Interviewer: The target is a DUF2285 domain-containing protein from Sphingomonadaceae.

Target sequence: MRTKLLHQAPTGSVVSYDRSHLSLYAALLDAEKAGLDWTDAARTLMGINPAAVGAEECWTSHLERARWIVRDGLGNAILAFGQRE

Starting binder: QKKEKEESEEEEKEEQIIFKILVEIVEKINDKEILEKIAKIVRNLIKLLFYLELSLKDFFILLYIVILDKLLRQ

A model of the two together, with the target as the first chain:
């Protein structure tokens, strides 16, 4: 069961939203590697209308979160995801 | 009950240690073709873990993201 998509990805320490949206984070990086335009990624991977107000910020914040979680956030993610749900 | 809780906590720590080792191995690999093959293997393992409903899937998704991010930075 997937929780509701936030208009902006979380900031700060890893939270439960990150754990439930890890597959989205992976898909966003897959799309970036494949050269998919952000409007197509937003529509197909996030289920949002890219013409909607805030759509690009929603996409950007989630992509930035996906990068952060395996860069500066990796130690925090290991601890957070090492605990039982 | 206490023995089962202690075994579960020990397994969680072992999973963290194994994941850290896997990340260290991936970070030392610089060959793009090898990294892409490893990413495909990990992606297929994630599908199997979902099919079998195993709890390890979160760490392997995180590992997949580590590999993708490294590929994008090359």

Designer: All structures and binding outcomes here are computer predictions, not measurements.

Interviewer: What is the verdict on histidine in place of the binder's Arg73?

Designer: Strongly detrimental, by prediction. Arg73, on helix 3, sits near target Arg71, so removing its charge might seem helpful. Yet the variant has no reliable bound pose, which the contacts don't explain. The starting binder remains the current lead.

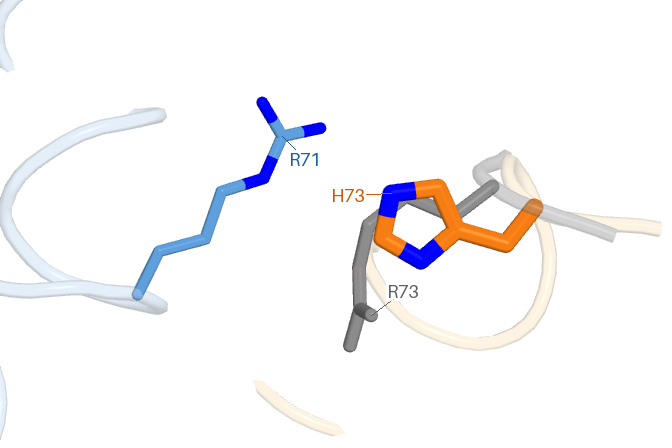
Histidine replacing Arg73 near target Arg71, with the old side chain gray, the new one orange and target residues blue. Only one of the repeated predictions is pictured each time, with dashes for its possible hydrogen bonds; the text goes by what most predictions agree on, which may be fewer bonds.

Interviewer: With valine in place of Leu68, would the binder hold on more firmly?

Designer: No, far less firmly in the model, so it is dropped. Leu68, on helix 3, rests against target Leu29 and Asp30. With valine, no convincing complex forms. Its shorter, branched side chain may fall short of that surface, and it also suits a helix less well.

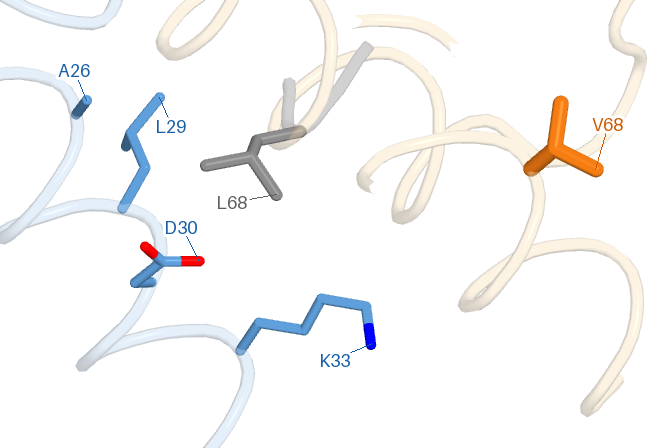
Valine replacing Leu68, overlaid on the earlier pose beside target Leu29 and Asp30.

Interviewer: How does alanine in place of Phe19 affect recognition?

Designer: Predicted recognition suffers badly, and the lead stands. From helix 1, the phenylalanine ring covers target Leu74 and Ile78. Alanine offers only a methyl group, probably too little for that hydrophobic patch, and the binder's placement becomes uncertain.

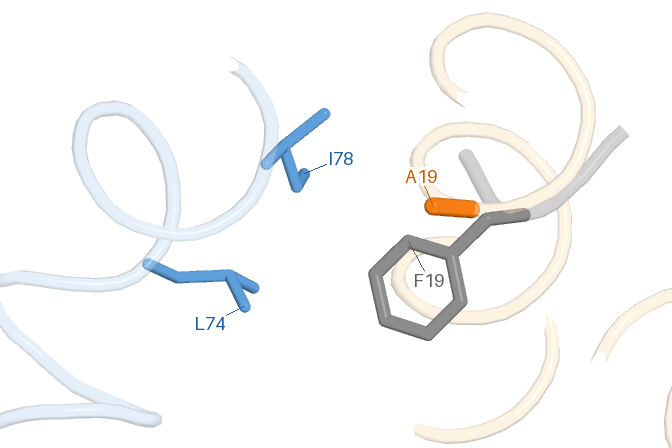
Alanine replacing Phe19, overlaid on the earlier pose near target Leu74 and Ile78.

Interviewer: What do leucine in place of Glu36 and methionine in place of Arg43 do to binding strength?

Designer: Computed strength is about the same, so neither is kept. Both lie on helix 2. Glu36's salt bridge to target Lys33 gives way to a glancing contact, while Arg43 only brushes target Asp30 and methionine finds no lasting partner. That bridge appears dispensable.

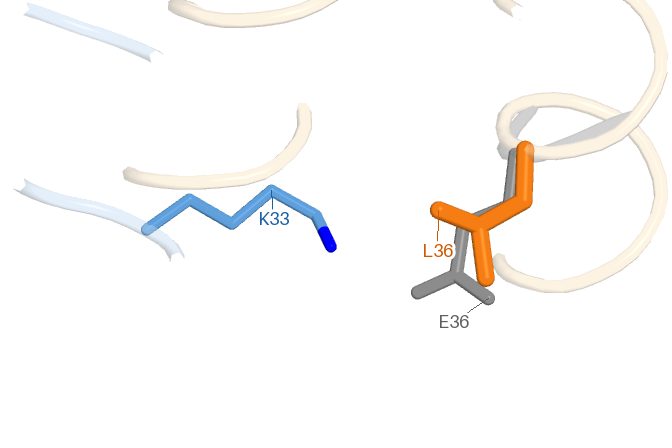
Leucine replacing Glu36 beside target Lys33.

Interviewer: Judge glutamate in place of Asp69 with methionine in place of Arg73: does binding drop?

Designer: Yes, it is predicted to drop steeply, with no dependable pose, and the pair is discarded. Asp69, on helix 3, touches target Val70 and forms a salt bridge with target Arg71. Glutamate's extra length could disturb that fit, but losing Arg73 might be enough, as the histidine design suggests.

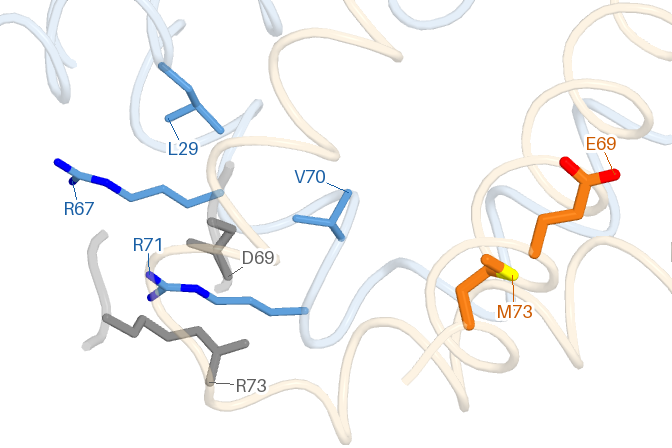
Glutamate replacing Asp69 and methionine replacing Arg73, overlaid on the earlier pose near target Val70 and Arg71.

Interviewer: Your verdict on alanine in place of Lys20 with glutamine in place of Leu68?

Designer: Very detrimental in the prediction, so the lead is unchanged. Lys20, on helix 1, leans on target Ile78, which alanine may not reach. Glutamine brings a polar amide to where leucine meets target Leu29. Either could explain why the binder finds no settled position.

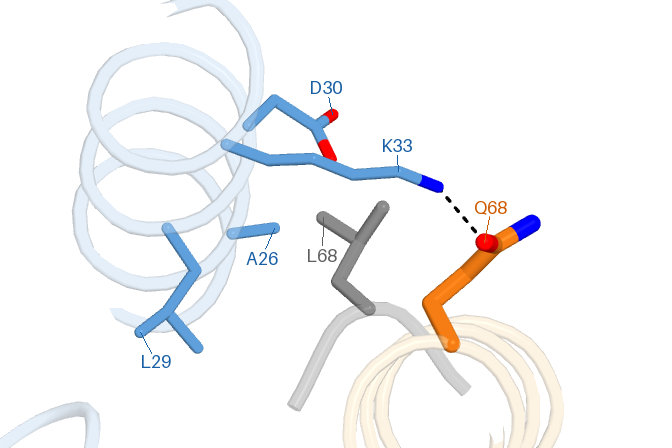
Glutamine replacing Leu68 near target Leu29 and Asp30.

Interviewer: Would valine in place of Leu72 give a firmer hold?

Designer: No, the modelled hold is weaker, and valine is set aside. Near the end of helix 3, Leu72 meets target Leu29, Glu32 and Lys33. Valine keeps the latter two but loses Leu29, suggesting that reach matters. Gains elsewhere, including a salt bridge from binder Glu15 to target Arg84, don't compensate.

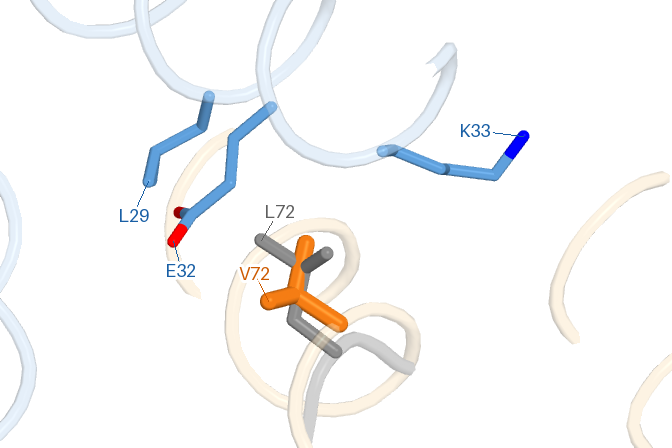
Valine replacing Leu72 beside target Leu29, Glu32 and Lys33.

Interviewer: Help me understand recognition with glutamine in place of Lys57 and phenylalanine in place of Val66.

Designer: It suffers severely in the model, leaving no credible pose, so neither stays. Both are on helix 3. Lys57 has no regular target partner, whereas Val66 fits against target Val70. Crowding by the large ring is plausible, though this pair doesn't isolate it.

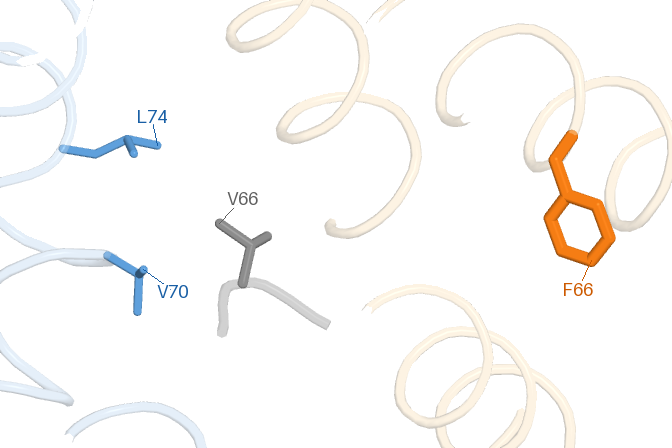
Phenylalanine replacing Val66, overlaid on the earlier pose near target Val70 and Leu74.

Interviewer: What is the impact of lysine in place of Leu62 and proline in place of Leu72?

Designer: Expected binding strength decreases sharply, and the lead holds. Leu62, on helix 3, nestles among target Val70, Leu74, Ala77 and Phe81. Lysine would bury a charge there, while proline could distort the helix's end. Either might account for the lack of a trustworthy pose.

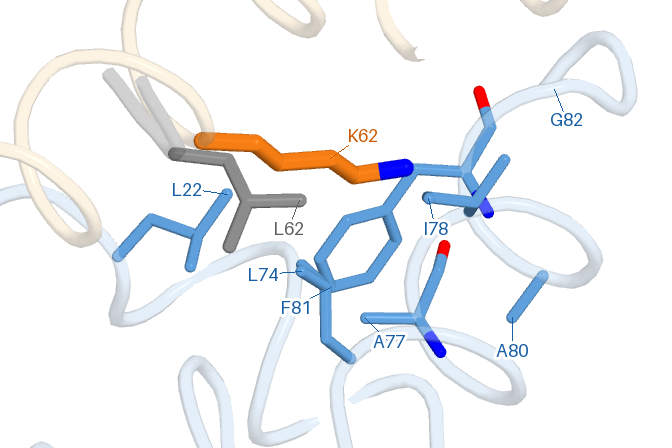
Lysine replacing Leu62, overlaid on the earlier pose near target Leu74, Ala77 and Phe81.

Interviewer: Judge arginine in place of Lys32: does binding drop?

Designer: No, predicted binding climbs, and this becomes the current lead. Lys32, on helix 2, has no persistent target contact. Arginine lies near target Lys33, a like charge, which hardly explains a gain. Binder Glu15 also picks up a salt bridge to target Arg84. That may help, but it also appears in the weaker design with valine at 72.

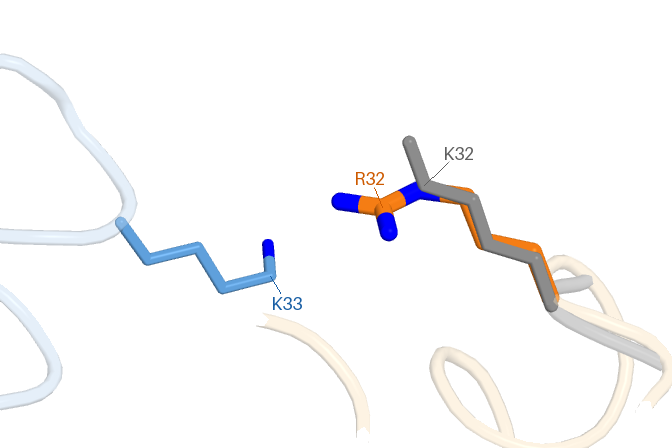
Arginine replacing Lys32 near target Lys33.

Interviewer: And the verdict on glutamate in place of Asn44 with isoleucine in place of Leu72?

Designer: Neutral, as computed, so neither carries forward. Position 44, on helix 2, stays out of regular contact either way. Isoleucine preserves the contacts with target Leu29, Glu32 and Lys33, which fits the idea that reaching Leu29 is useful.

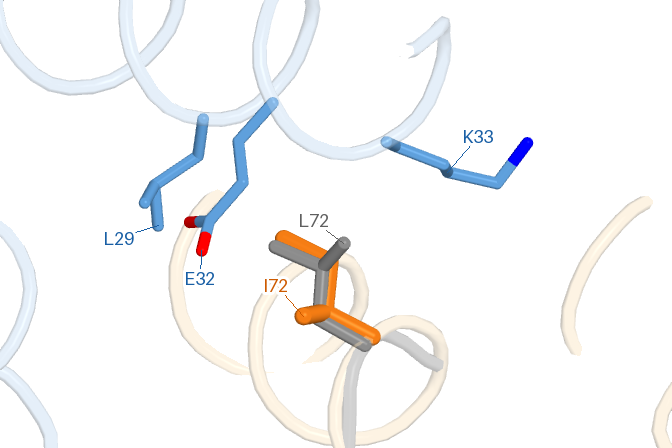
Isoleucine replacing Leu72 beside target Leu29, Glu32 and Lys33.

Interviewer: Would tryptophan in place of Phe19 and serine in place of Leu68 tighten the hold?

Designer: No, the predicted hold is much looser, and both are dropped. Tryptophan only grazes target Ile78, where phenylalanine covers both it and Leu74. Serine makes a hydrogen bond to target Asp30 but gives up leucine's packing against Leu29. Binder Glu36 also loses its bridge to target Lys33. Poorer hydrophobic packing is the likely cost, though I can't divide it between the replacements.

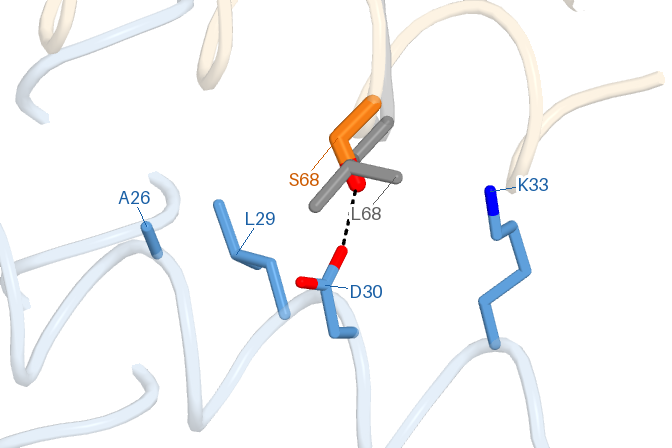
Serine replacing Leu68 near target Leu29 and Asp30.

Interviewer: What happens to recognition with glutamine in place of Glu15 and glutamate in place of Arg32?

Designer: Modelled recognition suffers, so the lead stays. Neutral glutamine on helix 1 loses the salt bridge to target Arg84. Glutamate at 32 might be expected to attract target Lys33, but forms no stable contact. The decline could come from losing the bridge, the arginine or both.

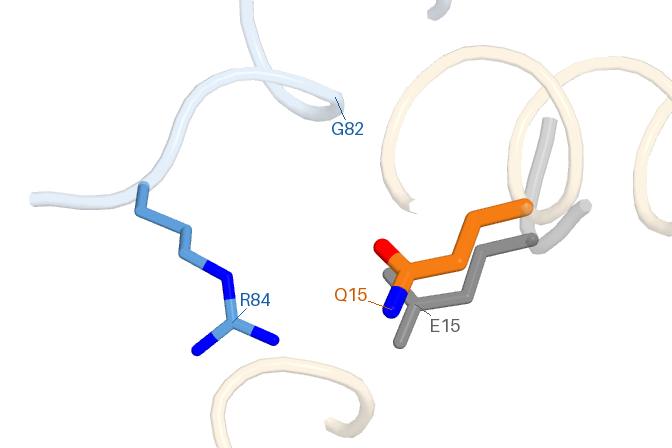
Glutamine replacing Glu15 near target Gly82 and Arg84.

Interviewer: Identify the impact of asparagine in place of Leu72.

Designer: Predicted strength is essentially unaffected, and leucine stays. Asparagine still lies against target Glu32 and Lys33, and makes hydrogen bonds to Glu32 and the backbone of Leu29. These apparently offset the lost hydrophobic contact, so a polar side chain can serve here.

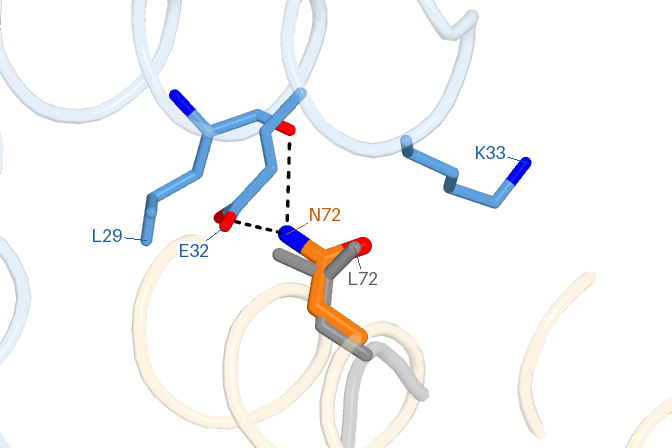
Asparagine replacing Leu72 beside target Leu29, Glu32 and Lys33.

Interviewer: Does binding drop with serine in place of Ile61 and arginine in place of Leu68?

Designer: Yes, heavily in the prediction, with no well-defined complex, so neither is adopted. Ile61, on helix 3, covers target Leu22, which small, polar serine would probably leave exposed. Arginine could in principle pair with target Asp30, but seems a poor substitute against Leu29. Their separate effects are unknown.

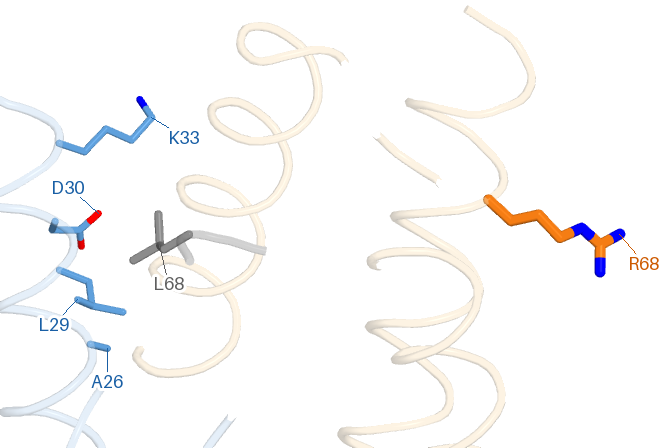
Arginine replacing Leu68, overlaid on the earlier pose near target Leu29 and Asp30.

Interviewer: What is the verdict on isoleucine in place of Glu6 with leucine in place of Phe59?

Designer: Predicted to be beneficial, and both join Arg32 in the current lead. Position 6, on helix 1, has no sustained target contact before or after. On helix 3, leucine keeps phenylalanine's contacts with target Phe81 and Gly82 but releases Ile78. Binder Leu62 now reaches target Ile78 and leaves Val70, and binder Phe19 leaves target Leu74. The smaller side chain may let the helices settle better, but neither replacement can be credited alone.

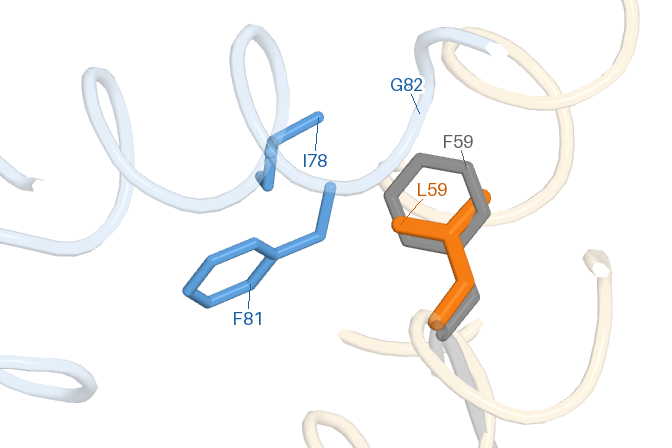
Leucine replacing Phe59 beside target Ile78, Phe81 and Gly82.

Interviewer: With tyrosine in place of Leu62 and methionine in place of Leu72, is the hold firmer?

Designer: No, far weaker in the model, which cannot place the binder with confidence, so both are discarded. Leu62 now sits among target Leu74, Ala77, Ile78 and Phe81, where tyrosine's bulk and hydroxyl may not fit. Position 72 tolerates some variety, so I suspect tyrosine, without being able to clear methionine.

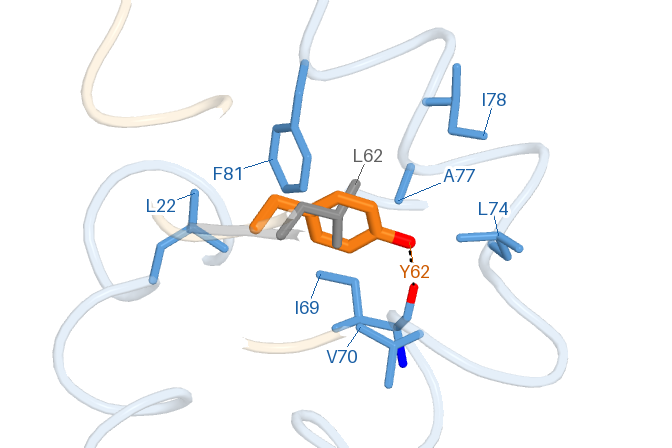
Tyrosine replacing Leu62 near target Leu74, Ala77, Ile78 and Phe81.

Interviewer: How is recognition affected by isoleucine in place of Gln16?

Designer: Computed recognition looks essentially the same, so glutamine remains. On helix 1, Gln16 touches target Ile78 and Gly82, while isoleucine keeps only Ile78. Binder Glu11 loses a salt bridge to target Arg84, and binder Glu12 loses its hydrogen bond to that residue's backbone. Hydrophobic contact may compensate, or those polar links may contribute little.

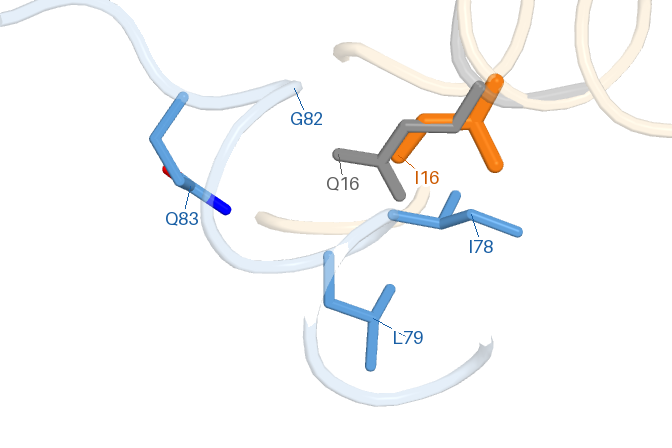
Isoleucine replacing Gln16 near target Ile78 and Gly82.

Interviewer: And the impact of methionine in place of Ile65?

Designer: Predicted binding strength decreases, so isoleucine stays. Ile65, on helix 3, fits against target Tyr25, Ala26, Leu29 and Val70. Methionine keeps these and extends to Leu22 and Ala66, but binder Leu62 loses target Phe81 and binder Leu72 loses target Leu29. The longer, flexible chain seems to gain contacts at its neighbours' expense.

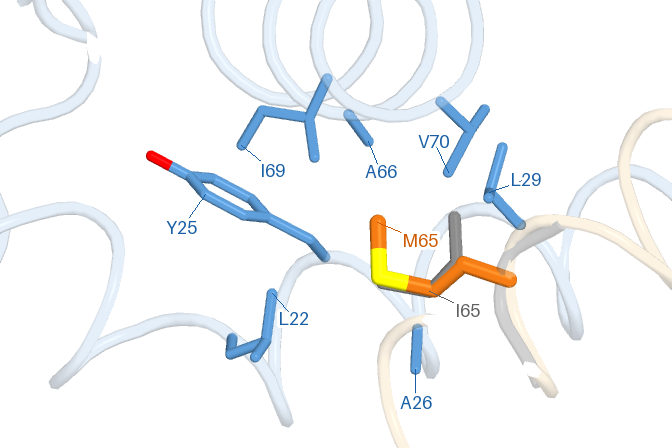
Methionine replacing Ile65 among target Leu22, Tyr25, Ala26, Leu29, Ala66 and Val70.

Interviewer: Which design comes out best overall?

Designer: The one with isoleucine in place of Glu6, arginine in place of Lys32 and leucine in place of Phe59. It is predicted to bind far better than the starting binder, with a confidently modelled interface.

Final binder: QKKEKIESEEEEKEEQIIFKILVEIVEKINDREILEKIAKIVRNLIKLLFYLELSLKDLFILLYIVILDKLLRQ

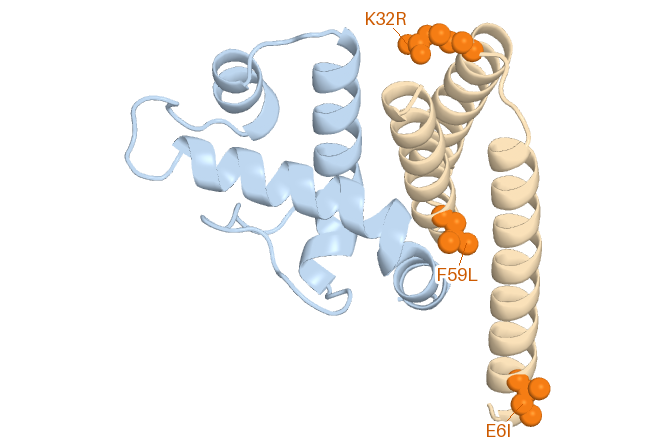
The final complex, with the target pale blue, the binder pale orange and side chains that differ from the start as orange spheres.

Interviewer: What does this target want from a binder?

Designer: The predictions favor closely fitting aliphatic side chains along binder helix 3: Leu59, Ile61, Leu62, Ile65, Val66 and Leu68. These cover a target surface that includes Leu22, Leu29, Val70, Leu74, Ile78 and Phe81, with binder Phe19 also resting on Ile78. Single replacements support Phe19, Ile65 and Leu68 most directly, while the rest are inferred from contacts and paired changes.

Around that core, they favor arginine at binder positions 32 and 73, for reasons the contacts leave open, and more tentatively Glu15 and Asp69 opposite target Arg84 and Arg71. Binder positions 16 and 36 appear more forgiving, and 72 accepts leucine, isoleucine or asparagine, each of which reaches target Leu29. The predictions argue against shrinking Phe19, Leu68 or Leu72 to alanine or valine as tried here, against lengthening Ile65 and, with less certainty, against putting charges, polar groups or larger rings into the hydrophobic core.